A two-helix minibinder against the UPF0102 protein E3J30_09650

A protein surface built from helix, strand and loop poses an awkward chemical problem. Greasy side chains, charges of both signs and exposed backbone lie close together, and a partner has to cover the first without stranding the others. Here that surface belonged to the UPF0102 protein E3J30_09650 from Chloroflexota, and the partner was a 69-residue minibinder. All structures and effects on binding came from a prediction model, and none was measured in a laboratory.

Target sequence: MKTRKSRRLIALTHQKRLGEWGEAEARRYLETQAYVFIERNFRVPEGEIDLVMQDGDIVVFVEVKARTSNKFGAPEESVSKVKRQRLQRAAWAFLQEHEMLDSSWRIDVVAIEASPNRTIRRLDHYPGAFDIDLNSL

Starting binder: SKEEKLKEIEKEIEIIAERLKAIRKGIHKAAKEGTEESEKRFDELAEEYNEASKIDVKLWKEYKKIKKQ

The two are predicted to dock like this:
């Protein structure tokens, strides 16, 4: 059977795949809403952004929250004040790197609830509401 | 009337657009200073920007809904 180290690596791989799947599903949904893809997985020392999209003239930074449906289990951690600040700083860094400091921008949340086999049970898009508590939905 | 509602929303959109523009200028200034105080100011302004963005999104949604009628 698998070693303790192998079991931990497999668990990390599954969580990474769920995050990548959720990001891909969020991008697909937003593209159906006429958003244009710019970039994914933008990282700076200050923070990171899952997706960067464009809604007309507005640059939209997207936080994707994907999880399997387990409303009885421990909820995934809500976005902390520190994480919000890091997301905002990363958004600014993106605008600076791309010489878009005068552009209108906002931060959106896409929340995805899926079954373990990656069947979407619910996908919600919250424009301008990156601080939303998924457990209150 | 439909026209009166649209004009009222257009006025609100203009007000929030000017507020967003002013906040962006403040963020830009805070980012250039690079002090602990300017970092705190940046975070405060970024939160204000996000709150104003929620209002802007709501106004545009209502505007498009009425225009579609």
């Amino acid at each position: 059977m698998k070693t303790r180290k192998s079991r931990r690596l497999i668990a990390l791989t599954h969580q990474k795949r769920l995050g990548e799947w959720g990001e891909a599903e969020a991008r697909r949904y937003l593209e159906t809403q006429a958003y244009v893809f710019i970039e994914r997985n933008f990282r700076v020392p200050e923070g990171e952004i899952d997706l960067v999209m464009q809604d007309g003239d507005i640059v939209v930074f997207v936080e994707v929250k994907a999880r399997t449906s387990n409303k009885f289990g421990a909820p995934e951690e809500s976005v902390s004040k520190v994480k919000r600040q890091r997301l905002q700083r990363a958004a600014w860094a993106f605008l600076q790197e791309h010489e878009m400091l005068d552009s209108s921008w906002r931060i959106d949340v896409v929340a995805i609830e899926a079954s373990p086999n990656r069947t979407i049970r619910r996908l919600d898009h919250y424009p301008g509401a990156f601080d939303i508590d998924l457990n209150s939905l | 009337s439909k026209e009166e509602k649209l004009k009222e929303i257009e006025k609100e959109i203009e007000i929030i657009a000017e507020r967003l523009k002013a906040i962006r200028k403040g963020i830009h200034k805070a980012a250039k200073e690079g002090t602990e105080e300017s970092e705190k100011r940046f975070d405060e302004l970024a939160e204000e920007y996000n709150e104003a963005s929620k209002i802007d999104v709501k106004l545009w949604k209502e505007y498009k809904k009425i225009k579609k009628q």

The starting binder, which the model could not place with confidence, was the first baseline. Each trial was compared with the baseline, the best design up to then. Swaps always refer to binder positions.

The first trial swapped E to A at position 18, in the first helix, and E to R at position 62, in the second. Neither glutamate had a known partner. In this variant, predicted recognition of the target was poorer than in the baseline. Its placement remained uncertain, so contacts offered no explanation.

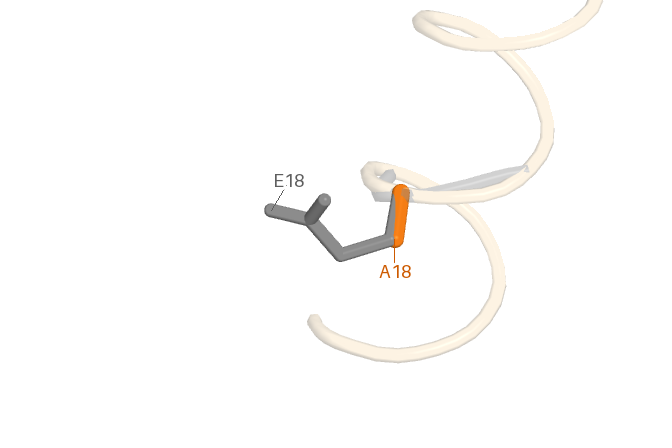
E to A at position 18, with no target residue near enough to draw; close-ups show old side chains in gray, new ones in orange and target residues in blue. Throughout, dashed lines are the polar contacts of just the one model drawn; a bond that most other predictions lack is treated as absent in the text.

Trial 2 swapped Y to R at position 49 and N to Y at position 50, second-helix neighbors with no assignable contacts. The complex was predicted to bind less tightly than the baseline. Again no reliable arrangement emerged, and the two swaps could not be separated.

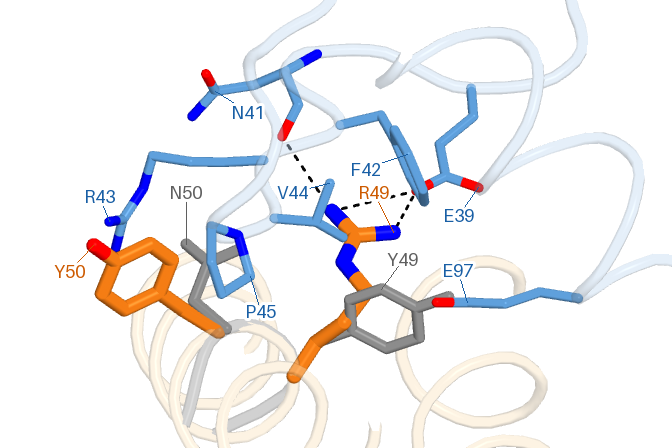
Y to R at position 49 and N to Y at position 50, overlaid near target F42, R43 and V44.

Trial 3 swapped H to K at position 28, in the first helix, where the histidine had no established partner. The model expected binding to fall. With the binder still unsettled, the structure could not say why.

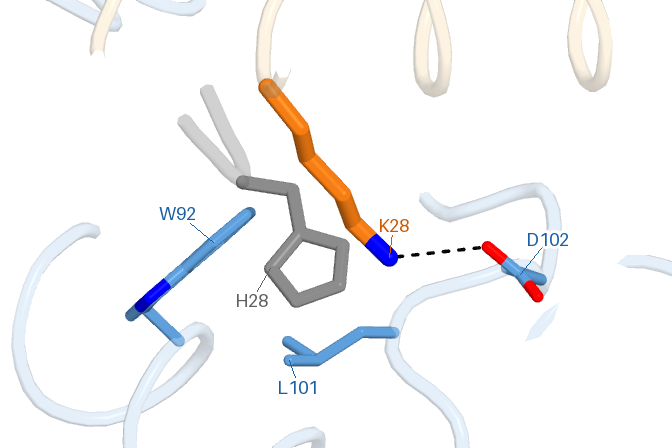
H to K at position 28, with target W92, L101 and D102.

Trial 4 swapped E to K at position 51 and W to K at position 60, two second-helix residues without defined contacts. Predicted recognition was greatly improved, and the variant became the baseline. The binder now had a definite seat, with its second helix running across target Q88, W105 and P127. Yet K51 only grazed target D131, and K60 only grazed target I58. Perhaps the added positive charge helped, or losing the tryptophan removed a competing sticky patch, but such faint contacts did not explain the gain.

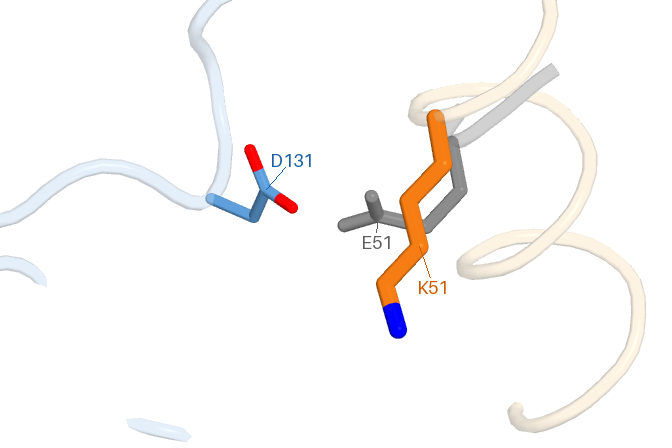
E to K at position 51, with target D131.

Trial 5 swapped D to N at position 43 and Y to V at position 49. The aspartate had lain against target Q85 and formed a salt bridge with target R89, while the tyrosine packed on target W105 and hydrogen-bonded to its backbone. The complex was predicted to bind far less tightly. N43 and V49 kept the packing but lost the salt bridge and the hydrogen bond. Either loss could have mattered, and new contacts elsewhere, including binder E39 pairing with target R89, evidently did not compensate.

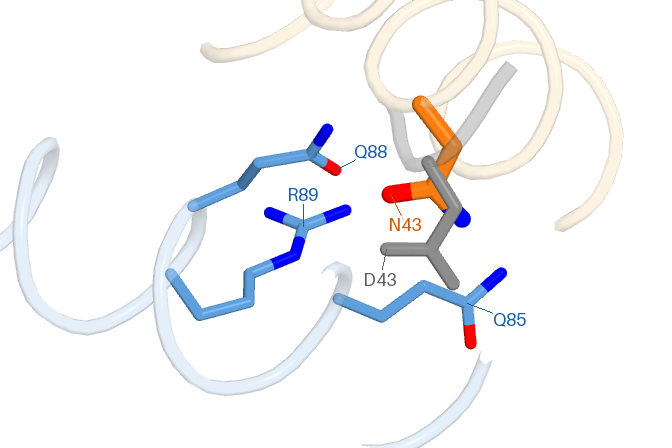
D to N at position 43, with target Q85, Q88 and R89.

Trial 6 swapped E to K at position 47. This second-helix glutamate had paired with target R84 and hydrogen-bonded to target Q88, though it sat near the like charge of target D131. The model expected binding to fall sharply. The lysine merely brushed target Q88, suggesting that pairing with the arginine was worth more than relief from the aspartate.

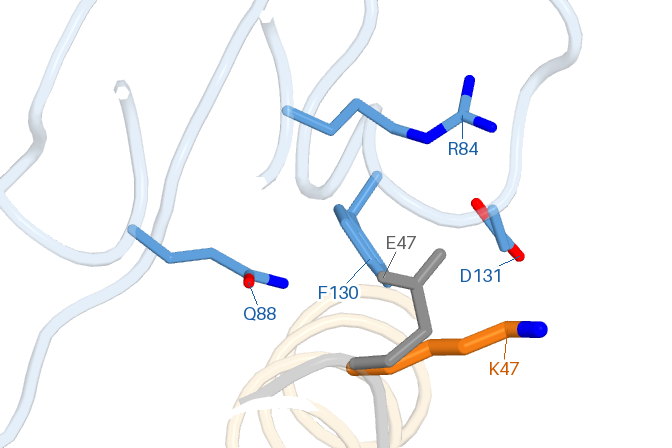
E to K at position 47, with target R84, Q88, F130 and D131.

Trial 7 swapped F to Y at position 42 and V to P at position 57. The phenylalanine had packed against target Q88, R89 and W92, and the valine against target R106 and P127. Predicted recognition was much poorer, and the binder lost its definite placement. Proline may have distorted the second helix, but the added hydroxyl could also have contributed.

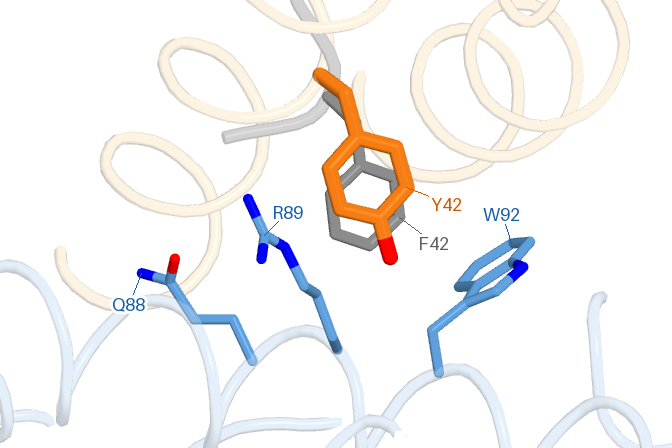
F to Y at position 42, overlaid on the earlier complex beside target Q88, R89 and W92.

Trial 8 swapped N to S at position 50 and K to E at position 54, which had rested on target F130 and G128, respectively. The complex was predicted to bind more tightly, and both swaps were carried forward. S50 hydrogen-bonded to target Q88, while E54 stayed against target G128. The shorter serine plausibly fitted better between the target's helix and loop, though the credit belonged to the pair.

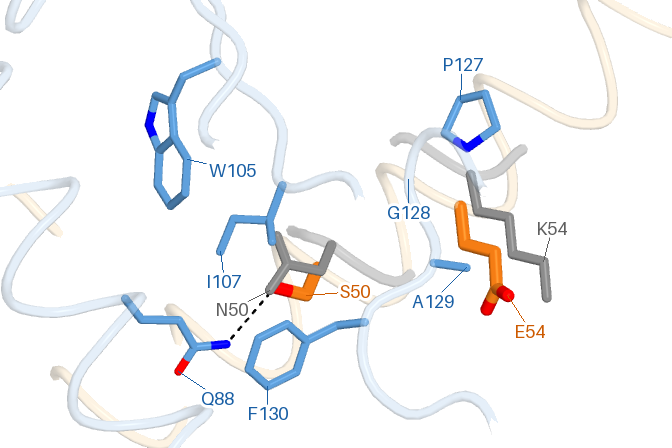
N to S at position 50 and K to E at position 54, with target Q88, G128 and F130.

Trial 9 swapped F to D at position 42, where the ring had lain on target R89 and W92. The model expected binding to fall steeply and could no longer place the binder reliably. An aspartate might in principle pair with the arginine, but it probably could not replace a broad nonpolar surface against the tryptophan.

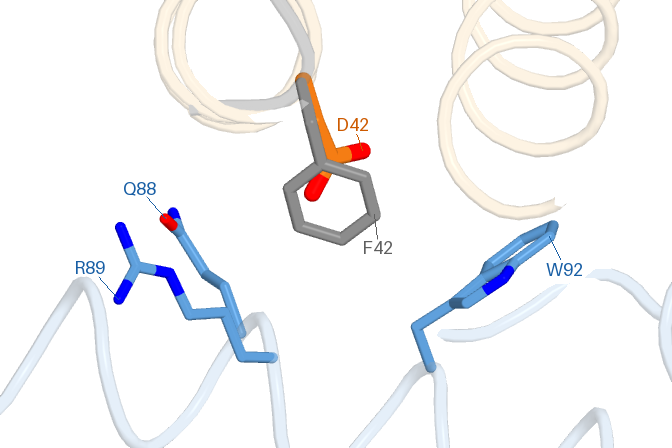
F to D at position 42, overlaid on the earlier complex beside target Q88, R89 and W92.

Trial 10 swapped R to Y at position 24. This first-helix arginine had leaned on target loop residues S103 and S104. Predicted recognition was far poorer, and no dependable complex remained. A rigid, neutral ring seemed a poor substitute for a flexible cation beside a polar loop that also held target D102.

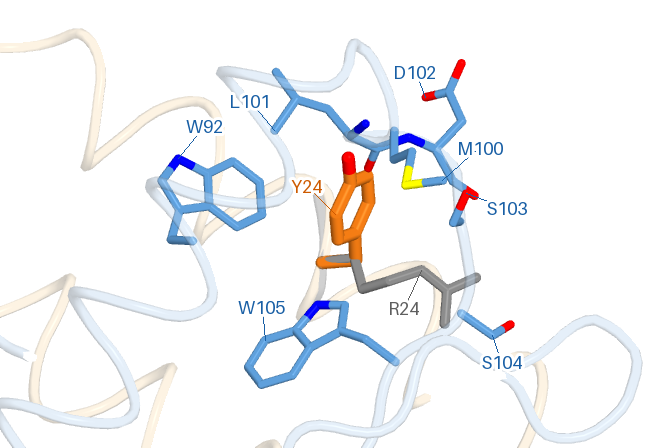
R to Y at position 24, overlaid on the earlier complex near target L101, D102, S103 and S104.

Trial 11 swapped H to F at position 28, Y to F at position 49 and V to I at position 57. The histidine had touched target W92 and L101, the tyrosine had packed on and hydrogen-bonded to target W105, and the valine had touched target P127. The complex was predicted to bind much less tightly, and its arrangement became uncertain. As in trial 5, position 49 had lost its hydroxyl, which made that a suspect, though neither trial isolated it.

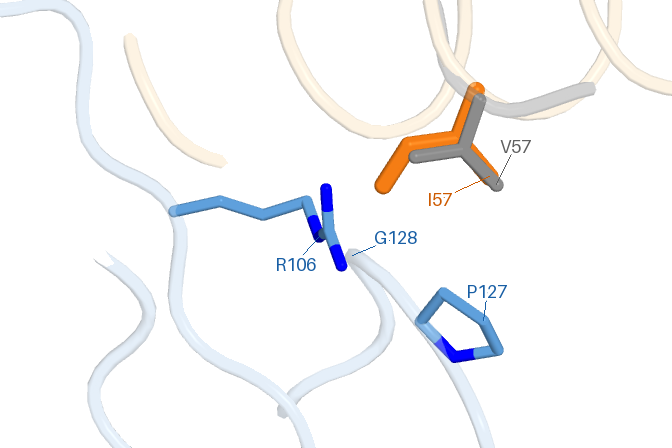
V to I at position 57, overlaid on the earlier complex beside target R106, P127 and G128.

Trial 12 swapped A to L at position 46, in the second helix. The alanine had packed on target Q88, with a backbone hydrogen bond to it. The model expected binding to rise, and this variant became the baseline. The leucine reached across target Q88, R89 and W92, probably filling space that a methyl group had left empty. The binder also shifted: its R24 left target S104 to pair with target D102 and hydrogen-bond to the backbone of target L101.

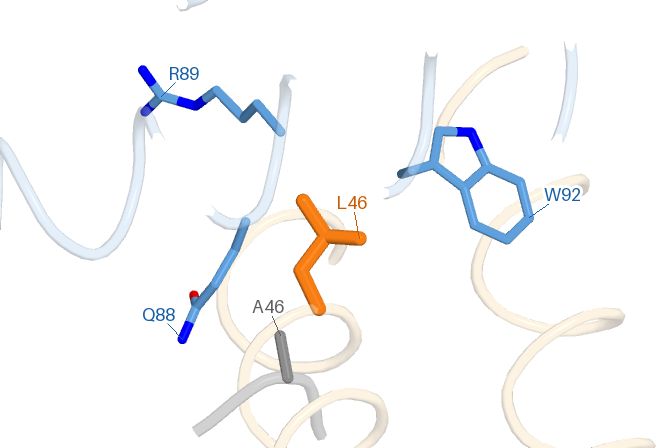
A to L at position 46, with target Q88, R89 and W92.

Trial 13 swapped R to W at position 24, replacing the arginine that had engaged target L101 and D102. Predicted recognition was much poorer. The tryptophan packed on target W92, L95, L101 and W105 and kept the backbone hydrogen bond, but the salt bridge vanished and the binder moved, taking its L46 and Y49 off target W92. The ring apparently made its contacts at its neighbors' expense. Together with trial 10, this argued against an aromatic here.

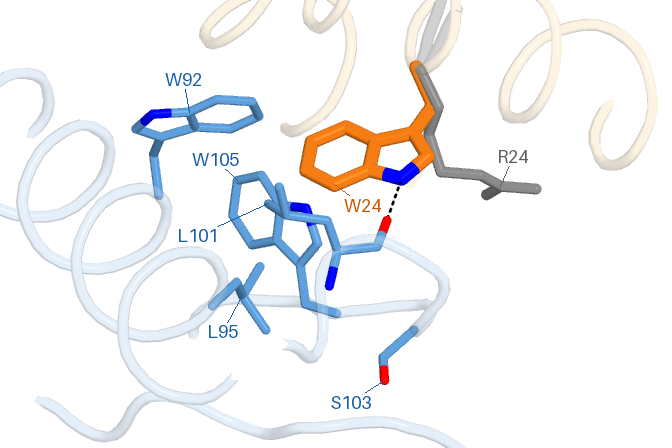
R to W at position 24, overlaid with target W92, L95, L101 and W105.

Trial 14 swapped L to Y at position 46 and E to P at position 47. The leucine had covered target Q88, R89 and W92, and the glutamate had by then been resting on target F130. The complex was predicted to bind far less tightly, with no trustworthy placement. The tyrosine may have been too large, or the proline may have kinked the helix in the middle of the interface.

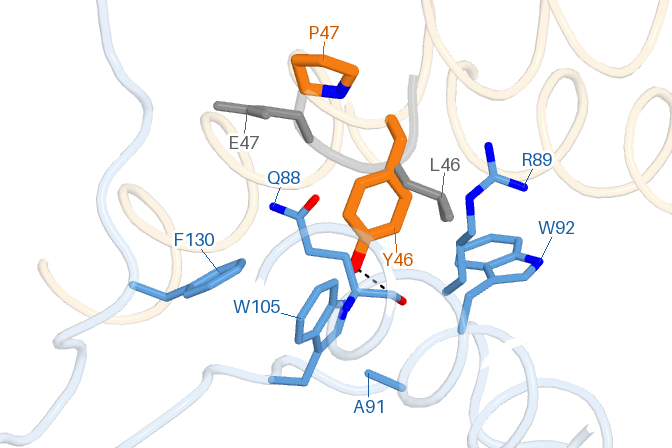
L to Y at position 46 and E to P at position 47, with target Q88, R89, W92 and F130.

Trial 15 swapped L to A at position 46, S to L at position 50 and E to K at position 54. Leucine 46 had packed on the target helix and serine 50 on target Q88, W105 and F130. Glutamate 54 had touched target G128 and F130 and hydrogen-bonded to the backbone of target A129. The model expected binding to drop sharply. A46 reached only target Q88, L50 met target Q88, I107 and F130, and K54 scarcely met the loop. The binder shifted, and its R24 let go of target D102. Undoing the earlier gain at position 46 was one possible cause.

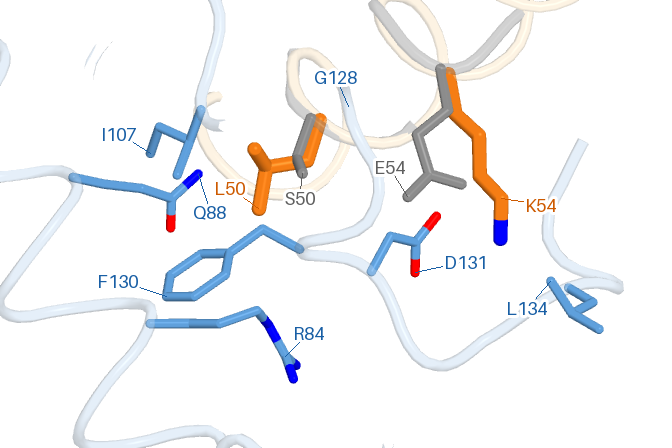
S to L at position 50 and E to K at position 54, overlaid with target Q88, I107, F130 and D131.

Trial 16 swapped S to L at position 50 and E to K at position 54, replacing the same two partners of target F130 while keeping binder L46. Predicted recognition was again far poorer, so this pair sufficed for a large loss. L50 packed on target Q88, W105 and I107, and K54 formed a salt bridge with target D131, but both left target F130. The binder shifted, again parting its R24 from target D102. The leucine may have wedged the helix away, or the glutamate's hold on the loop may have been missed.

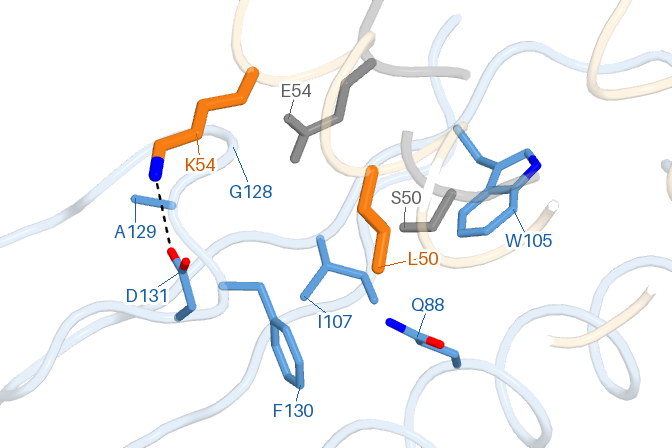
S to L at position 50 and E to K at position 54, with target W105, I107, F130 and D131.

Trial 17 swapped I to P at position 27 and K to D at position 64. The isoleucine had packed on target W92, and the lysine had just reached target D57. The complex was predicted to bind less tightly. P27 still touched the tryptophan, while D64 had no stable partner. Strain in the first helix or repulsion from the target aspartate could have been responsible.

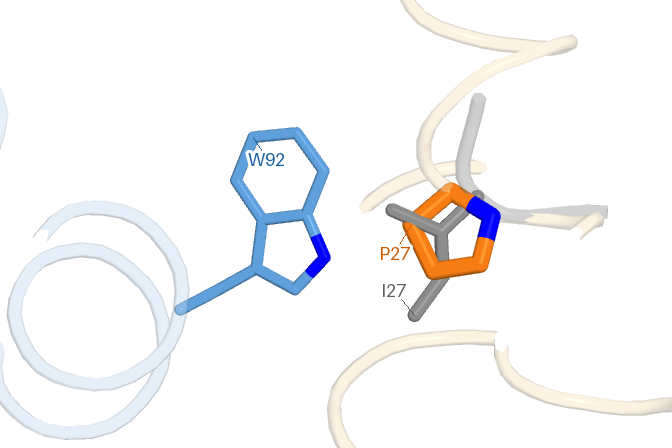
I to P at position 27, with target W92.

Trial 18 swapped H to K at position 28, E to D at position 47 and S to A at position 53. The histidine had lain on target W92, the glutamate on target F130, and the serine had packed on and hydrogen-bonded to target W105. The model expected binding to rise, and all three swaps were kept. K28 lay across target W92 and L101 and took over the salt bridge to target D102 from binder R24, which moved to target S103 and S104. D47 paired with target R84 and hydrogen-bonded to target Q88, while A53 made only glancing contact. The charge pairs probably helped, though no swap was isolated. K28 alone had fared worse in trial 3, but in a binder with no settled seat.

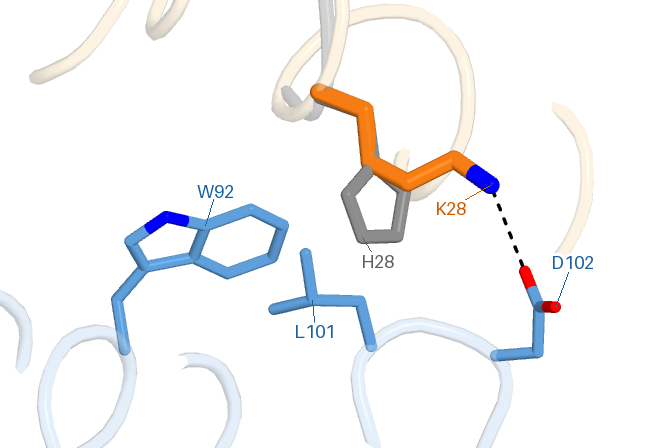
H to K at position 28, overlaid with target W92, L101 and D102.

That variant was the best overall, with a confidently modelled interface and far better predicted binding than the start. It carried K28, L46, D47, S50, K51, A53, E54 and K60 from trials 4, 8, 12 and 18.

Final binder: SKEEKLKEIEKEIEIIAERLKAIRKGIKKAAKEGTEESEKRFDELLDEYSKAAEIDVKLKKEYKKIKKQ

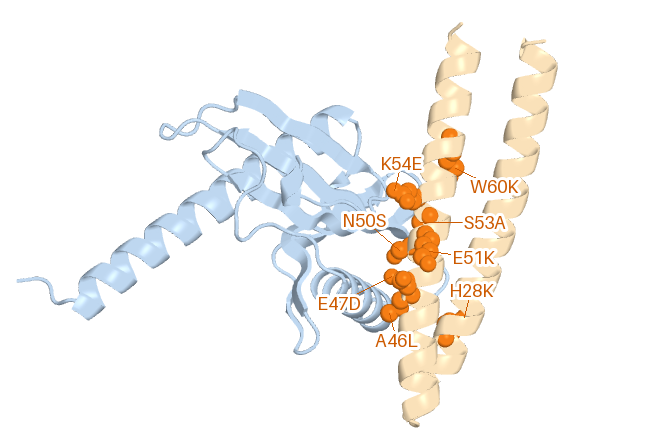
The whole final complex, with the target pale blue, the binder pale orange and side chains that differ from the start as orange spheres.

The predictions favored a nonpolar center around target W92, made from binder I27, F42 and L46, with leucine preferred to alanine at position 46. Around it they favored matched charges: acids at binder positions 43 and 47 for target R89 and R84, and flexible cations at positions 24 and 28 for the target loop around D102. Along the second helix, the favored designs kept Y49 hydrogen-bonded to the backbone of target W105, a small polar S50 against target Q88, K51 and E54 on target F130, and V57 on target R106 and P127. The support for several of these, and for K60, came only from combined swaps.

The predictions disfavored aromatics at binder position 24, aspartate at 42, lysine at 47, and leucine at 50 combined with lysine at 54. Every variant that put proline in a helix or removed the hydroxyl at position 49 also fared worse, although always alongside other swaps. Extra local contact was not favored when it pulled the rest of the binder out of place.